Substitutions in a nanobody against a DUF3788 protein

The target is a DUF3788 domain-containing protein from Sphaerochaeta: MWHLMFSEDQAPSLNQMSEFVGSERKRWDHLNEYLQGTYHVTPSIEYSSCSAQPGWNVKYRKGGKSLCTLYPLKDSFIALVVVGPKNDEQVAFEMEAGLFSSSVSNTFAKAKPMSMGRWLMIEAVDDDVLEDIKHLISIRLAS

The starting nanobody, numbered sequentially along its chain, is: EVQLVESGGGVVQPGGSLRLSCVASRISDNLNFMAWYRQTPGNQRDWLATIVRNGRSAYADSVKGRFTVSRDNAKNTVYLQMNSLRPEDTALYYCRDQTGDYWGQGTLVTVSS

Predicted complex (target, then binder):
């Protein structure tokens, strides 16, 4: 759906992405502002031809490390956050202890640990999930 | 610089209670997961409890039912209420910011038998 609105030659603005995100616009805007203000990073609007999440997305990096990738959806968005191998045991413990939202814990349990880490595609459905996303990003940066 | 200062440690008889406090100075809005650990001589620090800004908490089996973690976000303070203390609870108790991996200096709890 999103990938059909903006071709690779036709990069959207953050405002156009925010408009598409629709009812989750406030959380989308907040997370973008939080990342920029907290970590002093700028968004990179990048195109992906990947069949899983095609189209334009927003990537944040610091010190050569990816903090997250944000994928706009109609009336929602997905945050991709990587749990690195050094942090996997700590995060797994926190998930098992019930410290994360159930949707985030389920996402973690279903994501296969790979050599470069565990890739979490988290749909931002409420404020508790948004706080979980922020926590995972801070763990990513601290490693 | 984030600083964590524990207090409330002391000497107590078995079966007694203590309440530990951890005050964070210069805490940013990023402090979310706050934890208590303890350490006996010659051993690694053992996790006891974690409390999240939204009030969710979890406990190690060894202290569940005896210890309660709580927080007052307006005061940037986390508490550990320790009840039914035993000699094996004697340890140096640490507060930790799990997000930034910052530790306090610790407060000593001695349960004399």
């Amino acid at each position: 759906m999103w990938h059909l609105m903006f071709s690779e030659d036709q990069a959207p603005s953050l405002n156009q992405m925010s408009e598409f995100v629709g009812s989750e616009r406030k959380r989308w805007d907040h997370l973008n502002e939080y990342l920029q203000g907290t970590y002093h990073v700028t968004p990179s609007i990048e195109y992906s031809s990947c069949s899983a999440q095609p189209g334009w997305n927003v990537k944040y990096r610091k010190g050569g490390k990816s903090l997250c990738t944000l994928y706009p959806l109609k009336d929602s968005f997905i945050a991709l956050v990587v749990v690195g191998p050094k942090n996997d045991e700590q995060v797994a413990f926190e998930m098992e202890a019930g410290l994360f939202s159930s949707s985030v814990s389920n996402t973690f349990a279903k994501a296969k640990p790979m050599s470069m880490g565990r890739w979490l595609m988290i749909e931002a459905v409420d404020d508790d999930v948004l706080e979980d996303i922020k926590h995972l990003i801070s763990i990513r940066l601290a490693s | 610089e984030v600083q964590l200062v524990e207090s409330g440690g002391g000497v107590v008889q078995p079966g007694g209670s203590l309440r530990l406090s951890c005050v964070a100075s210069r805490i940013s809005d990023n402090l979310n997961f706050m934890a208590w650990y303890r350490q006996t001589p010659g051993n690694q620090r053992d996790w006891l409890a974690t409390i999240v800004r939204n009030g969710r908490s979890a406990y190690a089996d060894s202290v569940k039912g005896r210890f309660t973690v709580s927080r007052d976000n307006a005061k940037n303070t986390v508490y550990l209420q320790m009840n039914s203390l035993r000699p094996e609870d004697t340890a140096l108790y640490y507060c930790r910011d799990q997000t930034g991996d910052y530790w306090g200096q610790g407060t000593l709890v001695t349960v004399s038998s």

All structures and changes in binding described here are computed predictions, not measurements.

The first mutant carries A58F in CDR2. The starting design cannot be placed reliably on the target, so Ala58 has no known partners. With A58F, the binder may well bind less avidly. Its placement is also uncertain, leaving no contacts to explain the result, and the starting design remains the current lead.

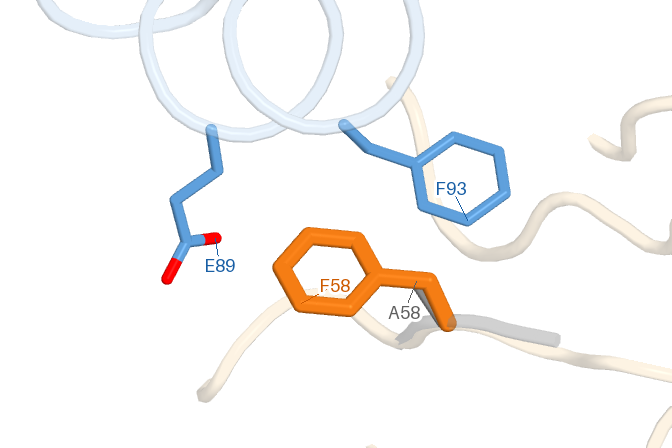
A58F near target Glu89 and Phe93, with the old side chain gray, the new one orange and target residues blue. Dashes in these pictures mark polar contacts in a single prediction; some don't hold up in repeat predictions, and the text doesn't count them.

The next mutant combines N30R and F33G in CDR1 with S57R in CDR2, all at positions without established contacts. In this binder, the substitutions make little difference to predicted binding. No dependable pose emerges, and they are set aside.

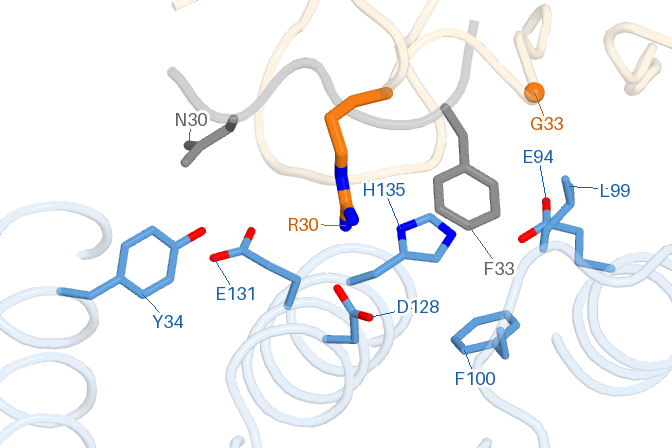
F33G and N30R, with target residues including Tyr34, Glu94 and His135.

N30H in CDR1 comes with T50E and V52P in CDR2, again replacing residues whose partners are unknown. Grafting these onto the current lead loosens its predicted grip. The pose is still unresolved, so the loss cannot be traced to any one of them, and all are dropped.

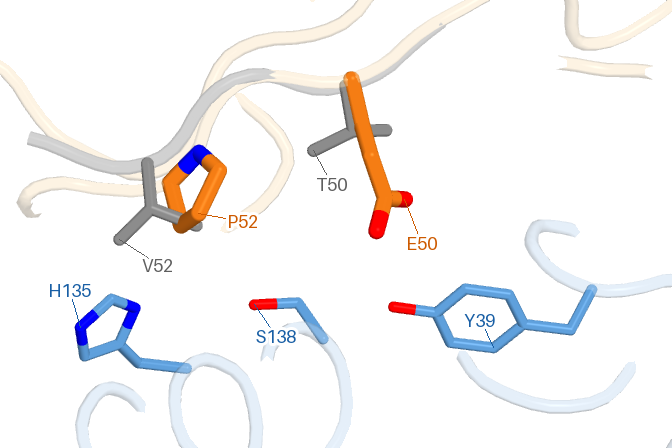
T50E and V52P near target Tyr39, His135 and Ser138.

R96G removes a long, positive side chain from CDR3, one with no assignable contacts. After R96G, the predicted affinity is about the same. The binder still has no clear placement, and Arg96 stays.

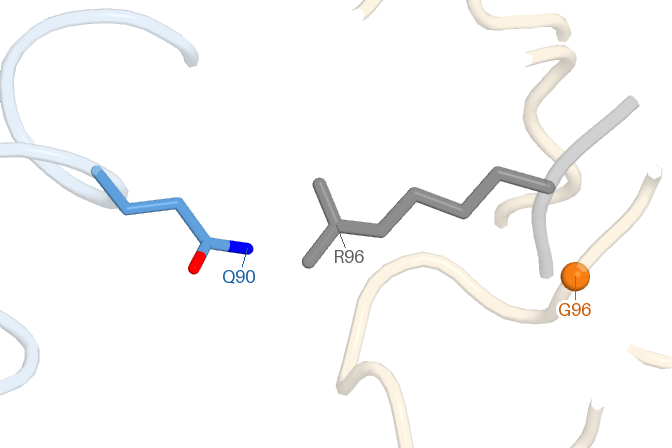
R96G beside target Gln90.

F33Y adds a hydroxyl to the CDR1 ring, while A58I enlarges the CDR2 alanine. Neither original residue has a known partner. With this pair, the binder may well bind less avidly. The model offers no reliable contacts to say why, and the pair is discarded.

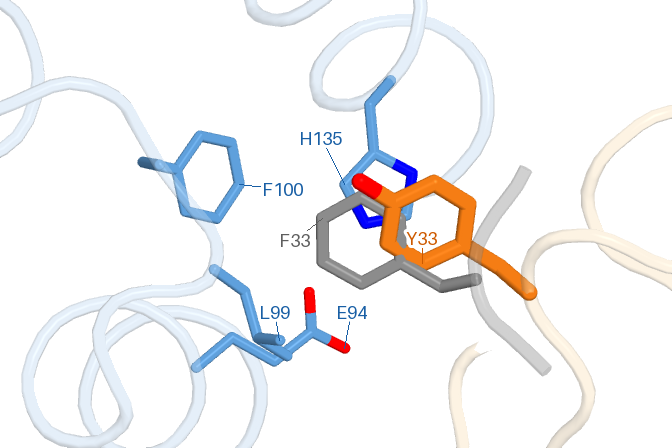
F33Y among target Glu94, Leu99, Phe100 and His135.

F33S, on its own, replaces that same unplaced ring with a small polar side chain. In this binder, F33S greatly boosts predicted binding. A credible pose appears, with Ser33 hydrogen-bonding to the target's helical residues Gln90, Glu94 and His135. This polar patch probably wants a compact hydrogen-bonding partner: phenylalanine and tyrosine may be too bulky, while glycine has no hydroxyl to offer. The mutant becomes the current lead.

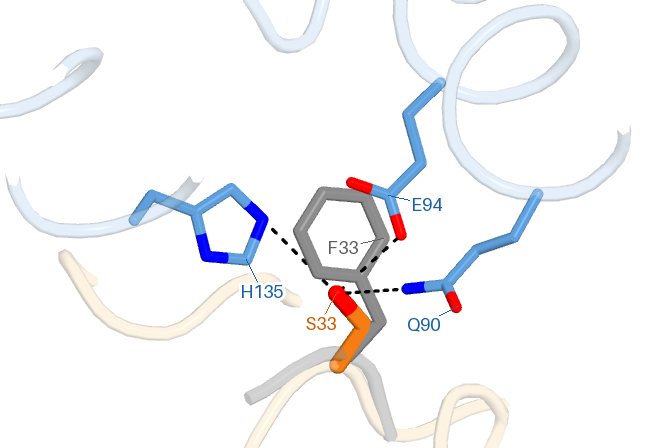
F33S with target Gln90, Glu94 and His135.

R56W alters CDR2, where Arg56 lies against the target's loop residue Leu99, hydrogen-bonds to its backbone and forms a salt bridge with target Asp132. Grafting R56W onto the current lead sharply loosens its modelled grip. Trp56 rests on target Gly98 and Leu99, but the polar links are gone and the binder sits differently. Hydrophobic contact alone seems a poor substitute for those links, and Arg56 is retained.

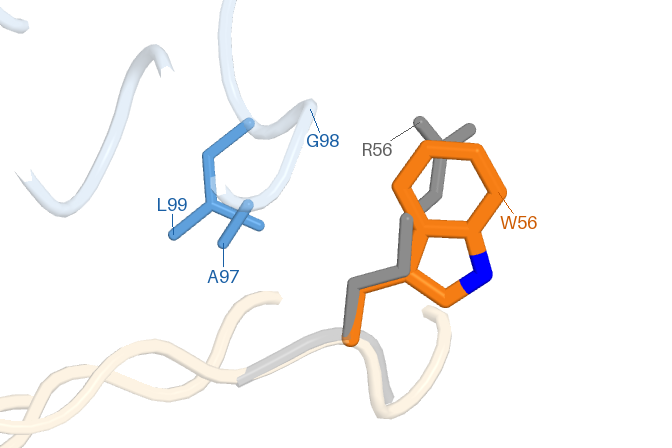
R56W beside target Ala97, Gly98 and Leu99.

The next mutant joins N32H, R56K and T99N, one in each CDR. The binder's Asn32 hydrogen-bonds to the backbone of target Ser138, and Arg56 holds target Leu99 and Asp132. Its Thr99 hydrogen-bonds to target Gln90 and nestles against Ile139 and Ala142.

After these substitutions, the predicted affinity is much lower. His32 trades its backbone bond for contact with target Ile139, while Asn99 keeps the bond to Gln90 and the contact with Ala142 but loses Ile139. Lys56 preserves the salt bridge and the packing, yet misses the Leu99 backbone. Positive charge alone may not suffice there, although the three effects cannot be separated. None is kept.

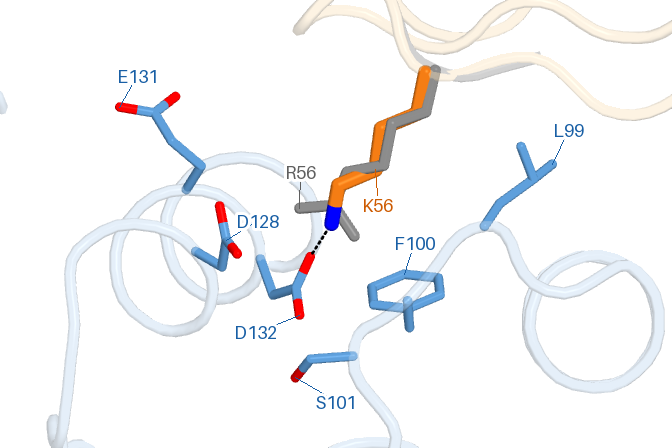
R56K with target residues including Leu99, Asp128 and Asp132.

V52L and R56Y in CDR2 are paired with Q98L in CDR3. Val52 sits against target Leu99 and His135, Arg56 links to target Leu99 and Asp132, and Gln98 leans on target Gln90. With these substitutions, the binder may well bind far less avidly. It no longer settles into a trustworthy pose. Losing the arginine is a plausible cause, given R56W, though either leucine could contribute. The current lead stands.

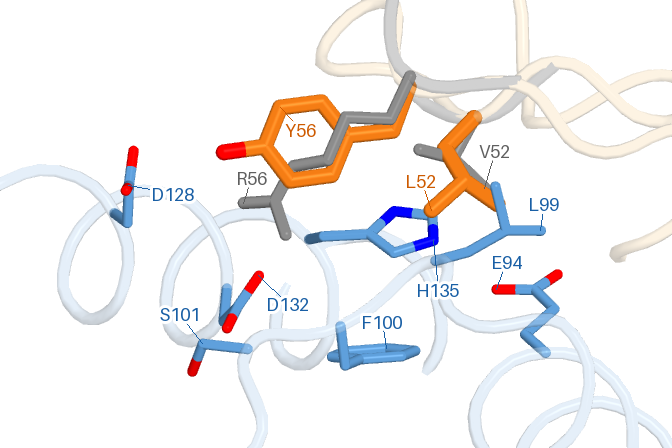
R56Y and V52L, with target residues including Leu99, Asp132 and His135.

S33P, R53E and T99F each replace a hydrogen-bonding residue. Ser33 bonds to the target's Gln90, Glu94 and His135, Arg53 to its Tyr34, and Thr99 to its Gln90, while also touching Ile139 and Ala142. In this binder, the combination severely reduces predicted binding. The pose becomes uncertain. Proline and phenylalanine lack the hydroxyls that served the polar patch, a likely cost, but the charge reversal at position 53 may matter too. All three are dropped.

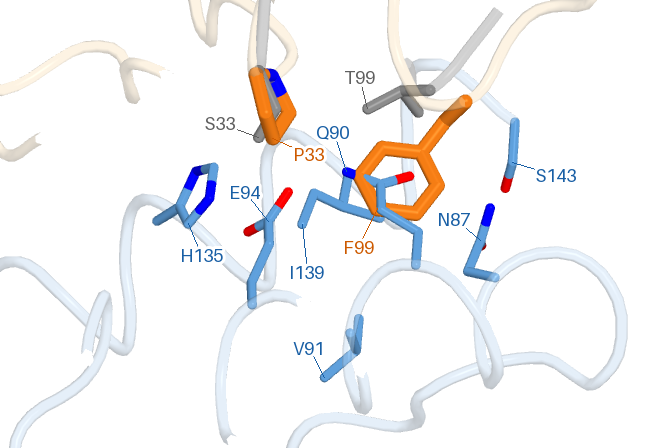
T99F and S33P, with target residues including Gln90, Glu94, His135 and Ile139.

S33T adds a methyl group to the serine that bonds to target Gln90, Glu94 and His135, and R56H replaces the arginine holding target Leu99 and Asp132. Grafting both onto the current lead greatly weakens its predicted grip. Thr33 keeps the bonds to Gln90 and Glu94 and presses against the latter, but loses His135. His56, shorter and mostly uncharged, only grazes Leu99. Elsewhere, the binder's Asn32 gains contact with target Ser138, and its Ala58 leaves target Ala97. The lost arginine links could explain much of the drop, so threonine cannot be judged alone. Neither is adopted.

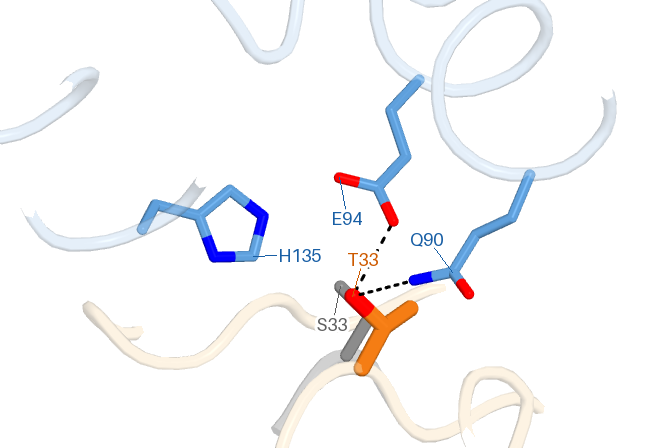
S33T with target Gln90, Glu94 and His135.

R53I replaces the CDR2 arginine bonded to target Tyr34, and Q98N shortens the CDR3 glutamine resting on target Gln90. After this pair, the predicted affinity is higher. Ile53 gives up the Tyr34 bond and lies against target His135, while Asn98 still touches Gln90. The binder's Asn32 gains packing against target Ser138, though Ser33 loses its bond to Gln90. A compact hydrophobic residue may fit this helix surface better than a flexible, charged one, but the credit belongs to the pair. Both enter the current lead.

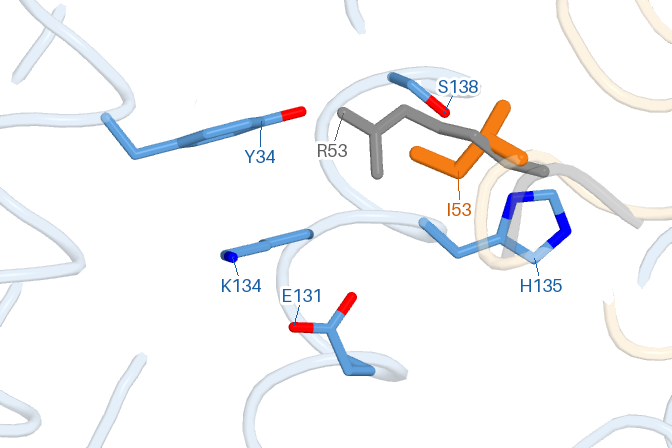
R53I among target Tyr34, Glu131, Lys134, His135 and Ser138.

N30S shortens a CDR1 residue that only brushes target Thr38. With N30S, the binder may well bind much as before. Ser30 finds no lasting partner, the binder's Asn32 loses a hydrogen bond to target Ser138, and its Asn54 slips off target Glu131. These contacts appear to matter little in this design, and Asn30 stays.

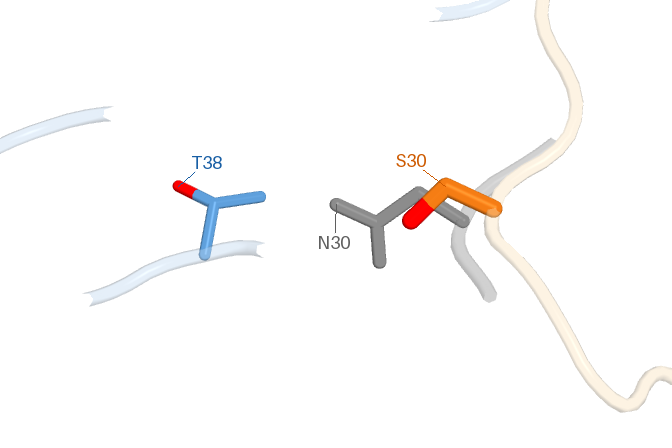
N30S beside target Thr38.

T50W and R56H both alter CDR2. Thr50 rests on target Leu99, as does Arg56, which bonds to that residue's backbone and now pairs with both target Asp128 and Asp132. In this binder, the substitutions strongly reduce predicted binding. No reliable pose survives. Histidine probably cannot replace the arginine's links, and tryptophan may crowd Leu99, so the current lead is unchanged.

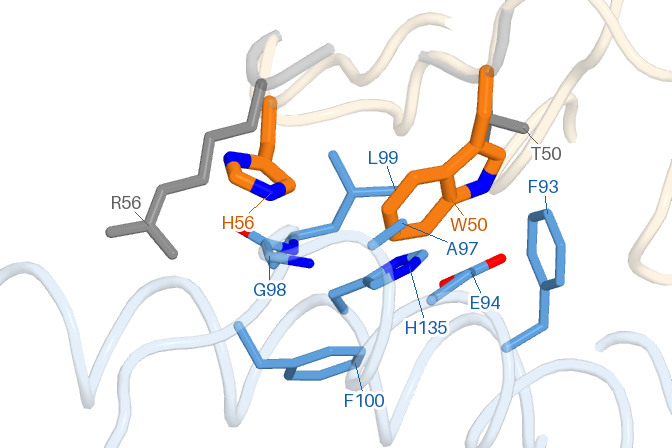
T50W and R56H, with target residues including Phe93, Glu94 and Leu99.

D29E and N32A in CDR1 come with S57G in CDR2. Asp29 scarcely reaches target Lys62 and Leu141, and Ser57 skims target Leu99. Asn32 hydrogen-bonds to target Ser138, including its backbone, and lies against both Ser138 and Ile139. Grafting the three onto the current lead improves its predicted grip.

The longer Glu29 lies against Lys62 and Leu141 and forms a salt bridge with the lysine. Ala32 keeps the packing without the hydrogen bonds, and Gly57 remains marginal. The binder's Asn30 now meets target Tyr39 and bonds to the Ser138 backbone, while Ser33 regains target Gln90. Extra reach at position 29 and a snugger CDR1 may explain the gain, though neither is tested alone. All three are carried forward.

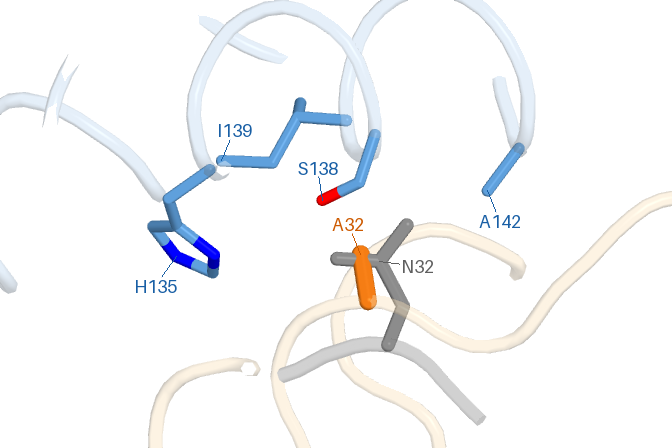
N32A with target His135, Ser138, Ile139 and Ala142.

This mutant is the best design overall. It carries D29E, N32A, F33S, R53I, S57G and Q98N, has a confidently modelled interface, and is predicted to bind far better than the start.

Its sequence is: EVQLVESGGGVVQPGGSLRLSCVASRISENLASMAWYRQTPGNQRDWLATIVINGRGAYADSVKGRFTVSRDNAKNTVYLQMNSLRPEDTALYYCRDNTGDYWGQGTLVTVSS

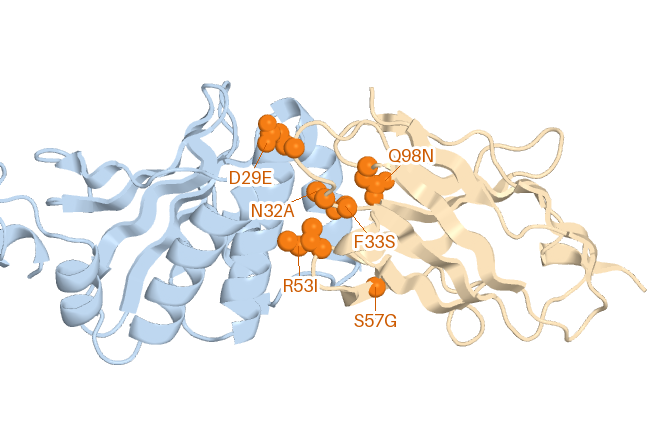
The final complex, with the target pale blue, the binder pale orange and side chains that differ from the start as orange spheres.

Against this target, the predictions most clearly favor two binder residues, each supported by a single substitution: a small hydroxyl-bearing serine at position 33 for target Gln90, Glu94 and His135, and arginine at 56 for the target's Leu99 backbone and Asp132.

Around them, the favored design covers target Leu99 with the modest side chains of Thr50, Val52 and Ala58, and meets target Phe93 with framework Trp47. Along the target helix that carries His135, it places hydrophobic Ile53 and small Ala32, with Asn30 bonding to the backbone. Its Thr99 combines a hydrogen bond to target Gln90 with packing against Ile139 and Ala142, and Glu29 supplies a long acidic side chain for target Lys62. These preferences are less certain, since they rest on combined substitutions or modelled contacts alone.

The predictions argue against an aromatic ring at position 33 and against replacing Arg56, since every mutant lacking it, even the one with lysine, fares far worse. More tentatively, they disfavor added bulk at positions 50, 52, 58 and 99.